# Interface swaps in a nanobody designed against a RelE/ParE family toxin

The target, a type II toxin-antitoxin system RelE/ParE family toxin from Polaribacter (possibly one domain of it): MVTSISIVWSDKAKADLRYIHDRILDRTKSRNNAKNVKLDILHASKNIEFVEQYQVDEFLGKPFRRIIVRHFKLIYFVESKSSIIILEVFDSYRNPIEIRR

The starting nanobody: EVQLQASGGGLVQAGGSLRLSCAASRSISSFRLMGWYRQAPGKQRELVASINRKGKAYYPDSVKGRFAISRDNAENTVYLQMNSLKPEDTAVYYCNTIGSKGREFWGQGTQVTVSS

Backbone model:
Amino acid sequence: MVTSISIVWSDKAKADLRYIHDRILDRTKSRNNAKNVKLDILHASKNIEFVEQYQVDEFLGKPFRRIIVRHFKLIYFVESKSSIIILEVFDSYRNPIEIRR
Amino acid sequence: EVQLQASGGGLVQAGGSLRLSCAASRSISSFRLMGWYRQAPGKQRELVASINRKGKAYYPDSVKGRFAISRDNAENTVYLQMNSLKPEDTAVYYCNTIGSKGREFWGQGTQVTVSS
Repeated sequence: MVTSISIVWSDKAKADLRYIHDRILDRTKSRNNAKNVKLDILHASKNIEFVEQYQVDEFLGKPFRRIIVRHFKLIYFVESKSSIIILEVFDSYRNPIEIRR
Repeated sequence: EVQLQASGGGLVQAGGSLRLSCAASRSISSFRLMGWYRQAPGKQRELVASINRKGKAYYPDSVKGRFAISRDNAENTVYLQMNSLKPEDTAVYYCNTIGSKGREFWGQGTQVTVSS
């Protein structure tokens, strides 16, 4: 029996994804490259089958977990056994969490 | 629209305590995650405490054991109790919430200054 996991993207995570797409497009001038990176990130979030499938984030600790996609990191919060919230997406060379002003 | 008002900051000597409050303009019972962040001059804003709908709290190692987050659904307020304060805790502190559809709301900051 397959159990569906509710996946909700926060406003920041959505904005992060747009920023990553736009940055790649600007730097590479390739619409396909920017699109493929965005899709890889989206697909990684959809491939979560169990809320504890990925490692606990080393900076934030439980219940925050991380997915590595290319050199990008998705941070998600485990809300329940069937629900997660994607909190942010960033380049692995950046600080783990960006604070909005 | 949800408005958040952070308050309770101030000047305190090292080793002292402060309690911050984050009052929401509407019920907080439906918010999925609430948190406190801080930002020192020249640094990026960082999470220092979060609390879920069931009242379970989470902290990074840098403040664990010294900070305690709590929520009062009846008063629509989230608190941050800060103990054993250090000069490196000096920052503007912000609260935020994440609602049922991932909408985020942020409060204005409250300044905490810890003197040596």

The site on the toxin combined a strand surface (V8, W9, F64, F77, E79, S83, I85, L87), the helical residues D11, K12 and K14, and loop residues including S10, L60, P63 and R94 to P96. It offered a largely hydrophobic patch with acidic groups at D11 and E79.

All structures and binding changes here were computed from predicted interfaces, with nothing measured. Numbering runs sequentially along each chain, without an antibody scheme. Every swap was made in the nanobody, and each variant was built on and compared with the incumbent, the best design up to that point.

## 1. R32→K, Y58→W and E104→A

Predicted affinity was lower. In the starting design, R32 in CDR1 lay against the toxin's E79 and I85, forming a salt bridge to E79 and a hydrogen bond to S83. Y58 in CDR2 rested on the toxin's P63 and F77, while E104 in CDR3 touched its S10 and hydrogen-bonded to D11 and K12.

The variant could not be placed reliably, so its contacts were unknown. Three contact points had changed at once, and the starting design stayed.

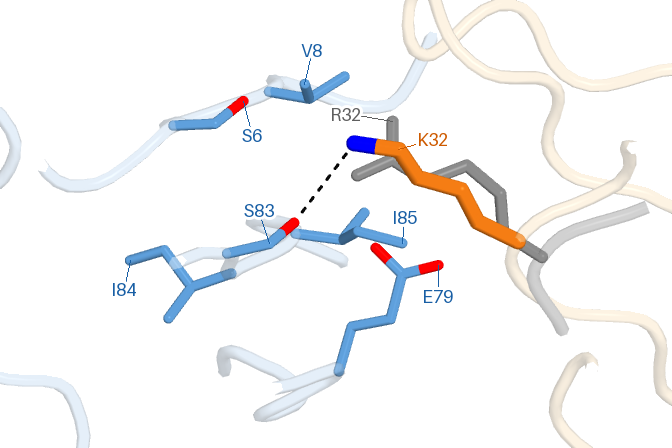
R32→K near the toxin's E79, S83 and I85, with the old side chain gray, the new one orange and target residues blue. Each close-up shows one of several predicted models, with close polar atoms joined by dashes; a bond that most other predictions lack is treated as absent in the text.

## 2. I98→L and G102→I

The calculation disfavored this CDR3 pair and gave it no dependable binding geometry. I98 had leaned on the toxin's I85, and G102 had made a backbone-to-backbone hydrogen bond with its D11. Leucine keeps the hydrophobicity of isoleucine but moves the branch point. Replacing glycine adds bulk and restricts the backbone, which may have made the bond to D11 harder to form.

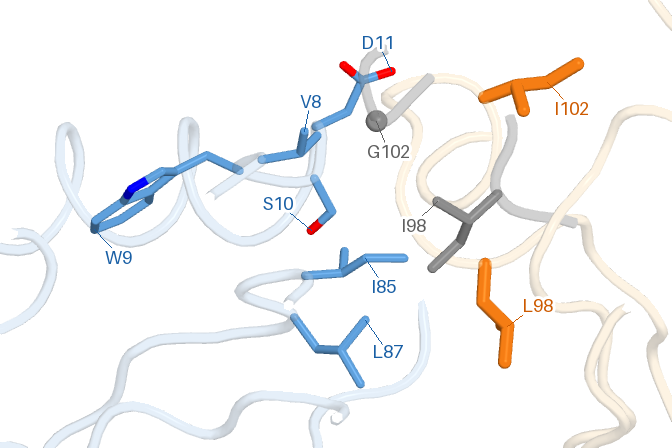
G102→I and I98→L overlaid on the incumbent's pose, near the toxin's S10, D11, I85 and L87.

## 3. L33→M and G102→V

Predicted affinity fell, and the nanobody's position was again uncertain. L33 in CDR1 had sat against the toxin's F77, a natural partner for a compact hydrophobic side chain. Methionine is more flexible and might have held it less firmly. Alternatively, valine's branched side chain may have disturbed the backbone bond from position 102 to the toxin's D11.

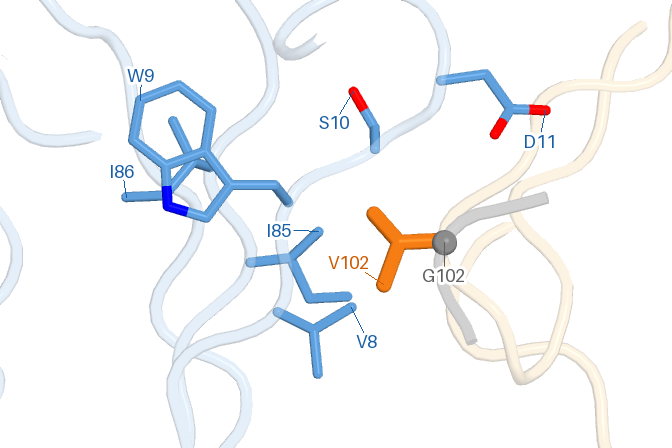
G102→V overlaid on the incumbent's pose, near the toxin's W9, S10 and D11.

## 4. Y58→R and G102→S

These swaps were predicted to destabilize the complex, and no trustworthy pose emerged. Arginine replaced the ring lying on the toxin's P63 and F77 with a flexible, charged group, plausibly a poor match for that nonpolar surface. Serine was a much smaller addition at 102 than isoleucine or valine, but its own effect could not be separated out.

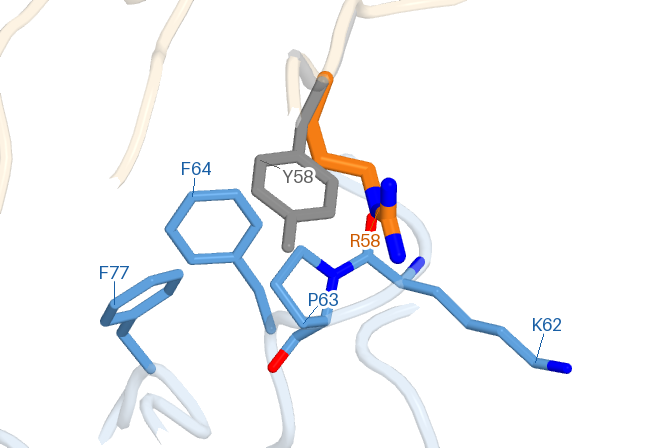
Y58→R overlaid on the incumbent's pose, near the toxin's K62, P63, F64 and F77.

## 5. Y58→F and E104→T

Predicted affinity rose, making this variant the incumbent. F58 kept both of tyrosine's contacts, with the toxin's P63 and F77, so the hydroxyl was not needed for that packing.

T104 gave up glutamate's contacts with the toxin's S10 and K12. It retained the hydrogen bond from its own backbone to D11, added one to the backbone of D11, and nestled against that residue. A short, neutral hydroxyl side chain plausibly suited this acidic neighbor better than another carboxylate, although either swap could have supplied the gain.

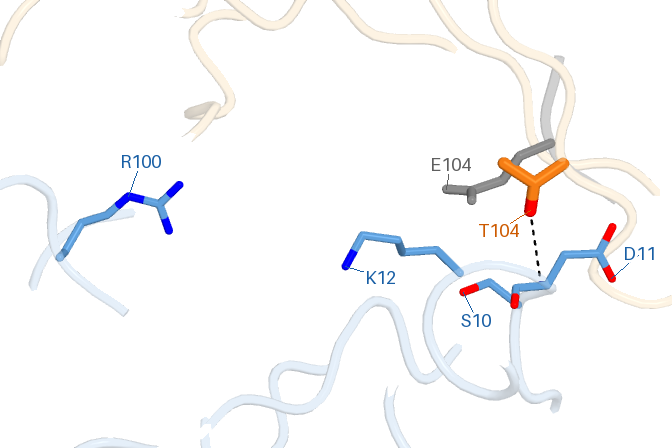
E104→T beside the toxin's S10, D11 and K12.

## 6. F58→I and Y59→F

Predicted affinity fell sharply, and the modelled placement was too uncertain to interpret. Within CDR2, Y59 had only grazed the toxin's L60, whereas F58 had covered its P63 and F77. Losing the flat ring was therefore the likelier cause, since isoleucine is hydrophobic but cannot present the same broad face.

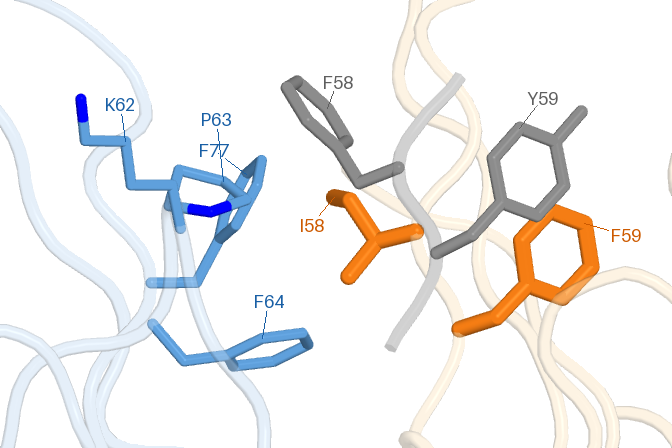
F58→I and Y59→F, with the toxin's P63, F64 and F77.

## 7. G55→S, K56→E and S100→E

The calculation favored this variant, and all three swaps were carried forward. Positions 55 and 56 in CDR2 and 100 in CDR3 had no persistent contact with the toxin before or after, so the contacts did not explain the gain. The nanobody became more negative, and altered long-range electrostatics or loop preferences were possible contributors.

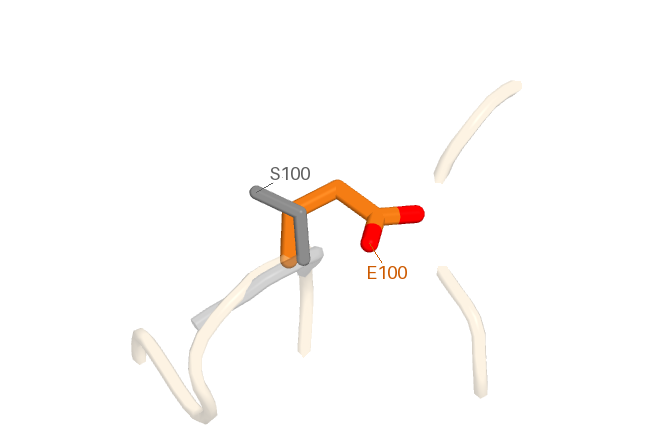
S100→E, with no toxin residue close enough to be drawn.

## 8. S50→T, F58→L and R103→L

Predicted affinity was much lower, with no convincing arrangement of the two chains. In the incumbent, S50 in CDR2 only brushed the toxin's F64. R103 in CDR3, which had formed a salt bridge with the toxin's D11 at the start, was by now barely in contact with it. The most substantial contact at stake was that of F58 with the toxin's P63 and F77, again suggesting that an aliphatic side chain was a poor substitute for the ring.

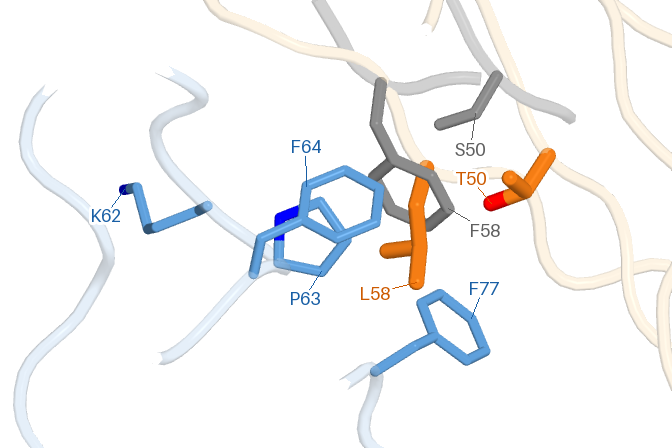
F58→L and S50→T, with the toxin's P63, F64 and F77.

## 9. A57→G and Y59→I

This CDR2 pair was predicted to stabilize the complex and became the incumbent. Position 57 stayed without a lasting toxin contact, and I59 skimmed the toxin's L60 just as tyrosine had. The contacts offered no explanation. Both swaps flanked F58, so they may have helped the loop present that ring.

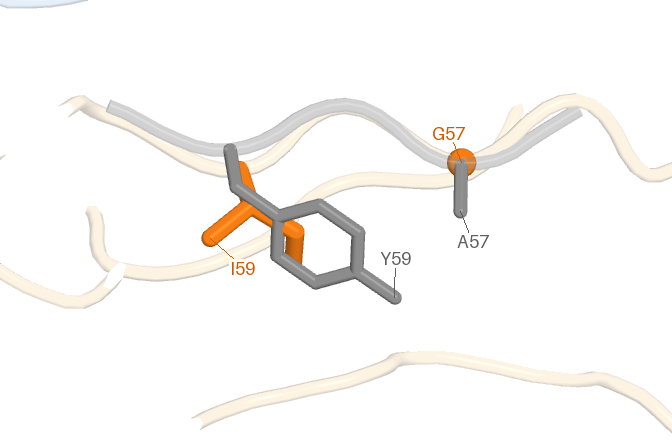
Y59→I and A57→G, with no toxin residue near enough to be shown.

## 10. F58→W and G102→H

The calculation strongly disfavored this variant and could not settle on a pose. Tryptophan kept position 58 aromatic, but its larger ring system may not have fitted against the toxin's P63 and F77. Histidine meanwhile added a ring where glycine's backbone had bonded to the toxin's D11. Either increase in bulk could have been responsible.

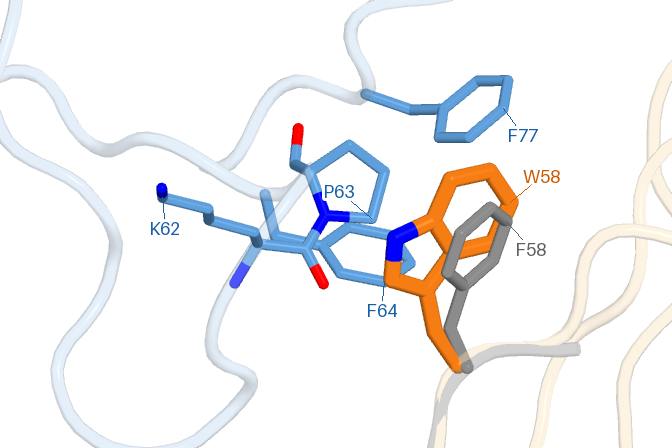
F58→W overlaid on the incumbent's pose, near the toxin's P63, F64 and F77.

## 11. R32→K, I98→F and T104→D

Predicted affinity was lower. K32 still lay against the toxin's E79 and I85 but lost the salt bridge and the hydrogen bond to S83, suggesting that arginine's reach and branched head mattered beyond its charge. F98 left the toxin's I85 for S10 and L87. D104 hydrogen-bonded to the toxin's D11 and K12 and touched S10, but put a negative charge close to that of D11.

Elsewhere, the nanobody's Y37 gained packing with the toxin's K12 and a hydrogen bond to its E88. However, framework L47 lost the toxin's F64, and G102 lost its backbone bond to D11. The new contacts apparently did not compensate.

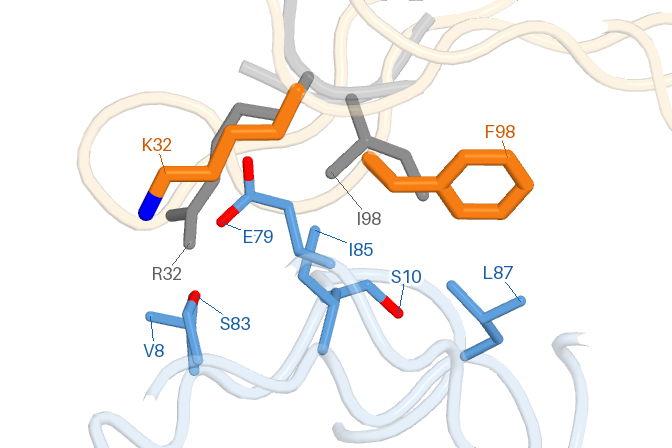
R32→K and I98→F among the toxin's S10, E79, S83, I85 and L87.

## 12. I98→F and K101→V

Predicted affinity dropped steeply. F98 again abandoned the toxin's I85, this time resting on L87 alone. In CDR3, K101 had lightly touched the toxin's V8, W9 and K14, while V101 made only a glancing contact with D11.

The whole nanobody shifted. R32 lost its packing on the toxin's E79 and its hydrogen bond to S83, and T104 lost the bond from its backbone to D11. Both variants containing F98 had lost polar contacts on either side of it, hinting that the ring was too large for the original fit.

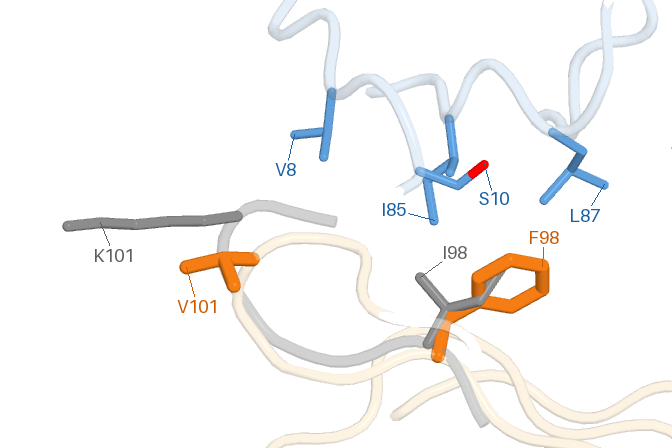
I98→F and K101→V, with the toxin's V8, S10, I85 and L87.

## 13. F58→I and I59→V

These swaps were predicted to destabilize the complex greatly. V59 remained at the fringe of the toxin's L60, much like isoleucine. I58 kept the toxin's P63 and picked up F64, but no longer reached F77. That missing contact was the clearest difference, supporting the idea that position 58 needed a ring to span P63 and F77.

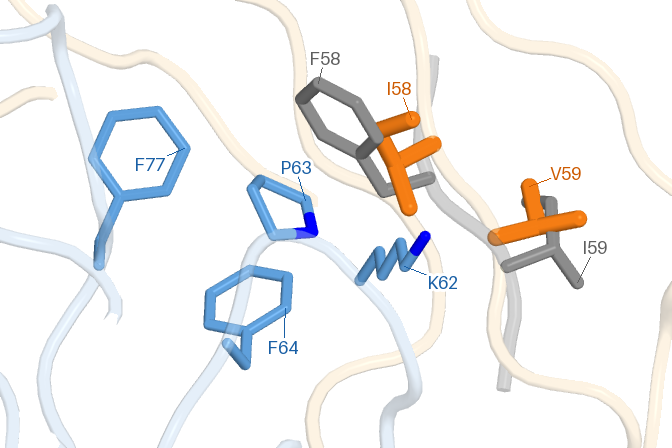
F58→I and I59→V, with the toxin's P63, F64 and F77.

## 14. G102→N and T104→Y

The calculation heavily disfavored this pair, leaving the binding mode unresolved. Both swaps altered the CDR3 residues that held the toxin's D11. Asparagine can adopt some backbone conformations typical of glycine, but it still needs room for a side chain, and tyrosine is far bulkier than threonine. Crowding around D11 was a reasonable guess.

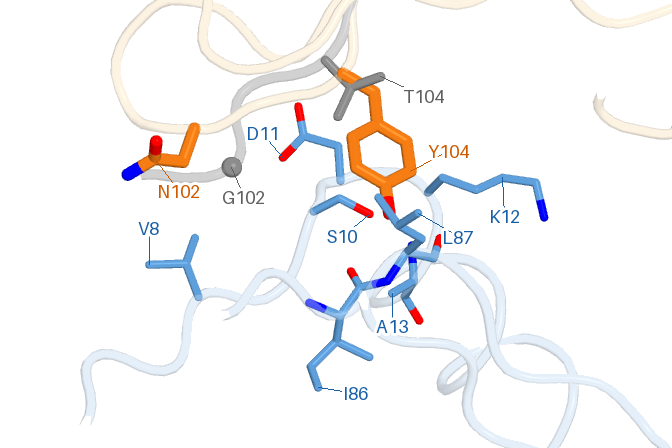
T104→Y and G102→N overlaid on the incumbent's pose, near the toxin's S10, D11 and K12.

## 15. R32→W and I98→Q

Predicted affinity was far lower, and no reliable pose was found. Tryptophan could not reproduce the salt bridge from R32 to the toxin's E79, and glutamine put a polar amide where I98 had met the toxin's I85. Since R32 had also rested on I85, the swaps may have undermined the same patch from two directions.

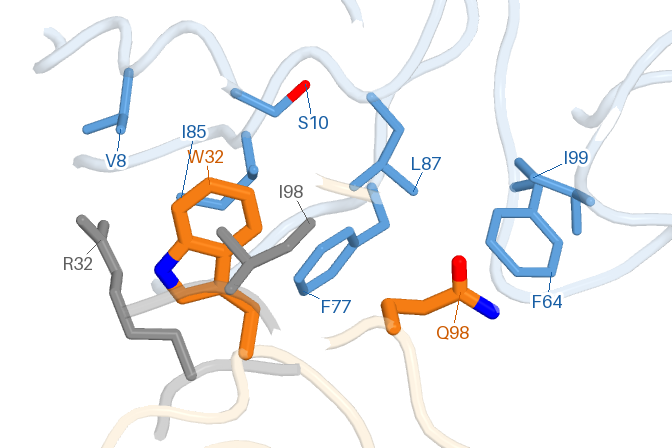
R32→W and I98→Q, with the toxin's V8, F77, I85 and L87.

## 16. F58→Q and I98→Y

Predicted affinity fell a long way, with the nanobody's placement in doubt. Glutamine offered little nonpolar surface to the toxin's P63 and F77. Tyrosine brought a large ring to the position facing the toxin's I85, where phenylalanine had already failed to keep that contact. Both were plausible causes.

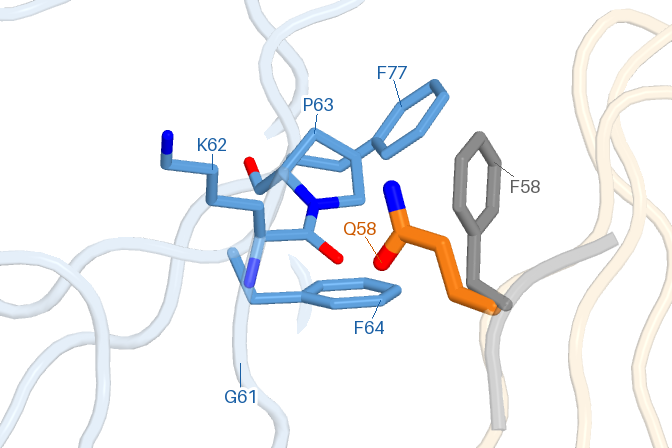
F58→Q overlaid on the incumbent's pose, near the toxin's K62, P63, F64 and F77.

## 17. F58→Y and T104→S

Predicted affinity was much lower, despite the conservative chemistry. Y58 kept the toxin's P63 and F77 and even added F64. S104 retained the bond from its own backbone to the toxin's D11, but lost both the packing and the bond to the backbone of D11. Threonine's methyl group may have supplied that packing and oriented the hydroxyl, though a cost from tyrosine's added hydroxyl could not be excluded.

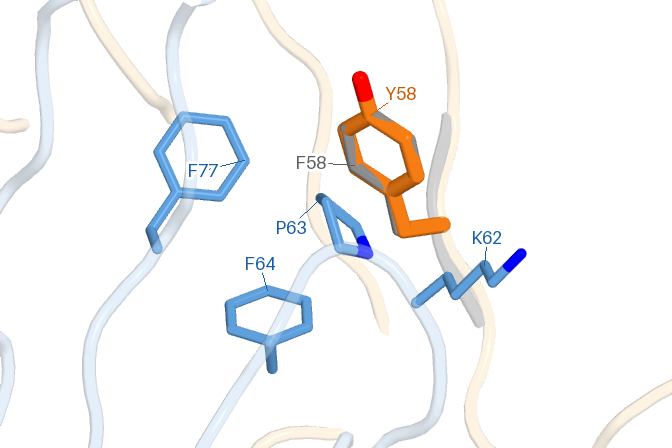
F58→Y beside the toxin's P63, F64 and F77.

## The best design and what the toxin wants

Variant 9 was the best overall: EVQLQASGGGLVQAGGSLRLSCAASRSISSFRLMGWYRQAPGKQRELVASINRKSEGFIPDSVKGRFAISRDNAENTVYLQMNSLKPEDTAVYYCNTIGEKGRTFWGQGTQVTVSS

It carried G55→S, K56→E, A57→G, Y58→F, Y59→I, S100→E and E104→T. Its predicted affinity was far higher than that of the starting design, and its modelled interface was moderately confident.

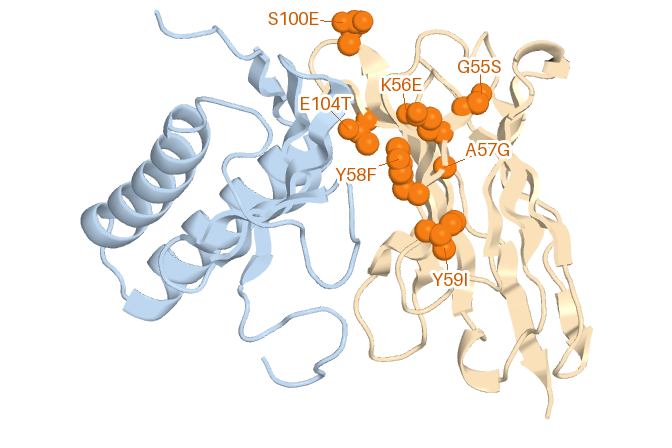
The final complex, with the toxin pale blue, the nanobody pale orange and side chains that differ from the start as orange spheres.

The predictions favor a closely fitted hydrophobic center. On the nanobody, that means phenylalanine at 58 across the toxin's P63 and F77, isoleucine at 98 against I85, and leucine at 33 against F77 and L87. Framework L47 adds packing on the toxin's L60 and F64, with P60 also touching its L60 and Q44 meeting its R94 and P96.

Around that center, the predictions favor arginine at 32 to engage the toxin's E79 and S83, joined in the best design by a salt bridge from the nanobody's R53 to E79. The toxin's D11 appears best served by glycine at 102 and a small, neutral threonine at 104.

The calculation disfavored every variant that replaced R32, I98 or G102, or put an aliphatic, polar or tryptophan side chain at 58. It also points away from bulk or negative charge beside the toxin's D11. Because swaps always came in groups, these preferences are inferences from recurring patterns. Two of the three predicted gains came from positions with little or no toxin contact, so the loop residues around the main contacts are worth exploring too.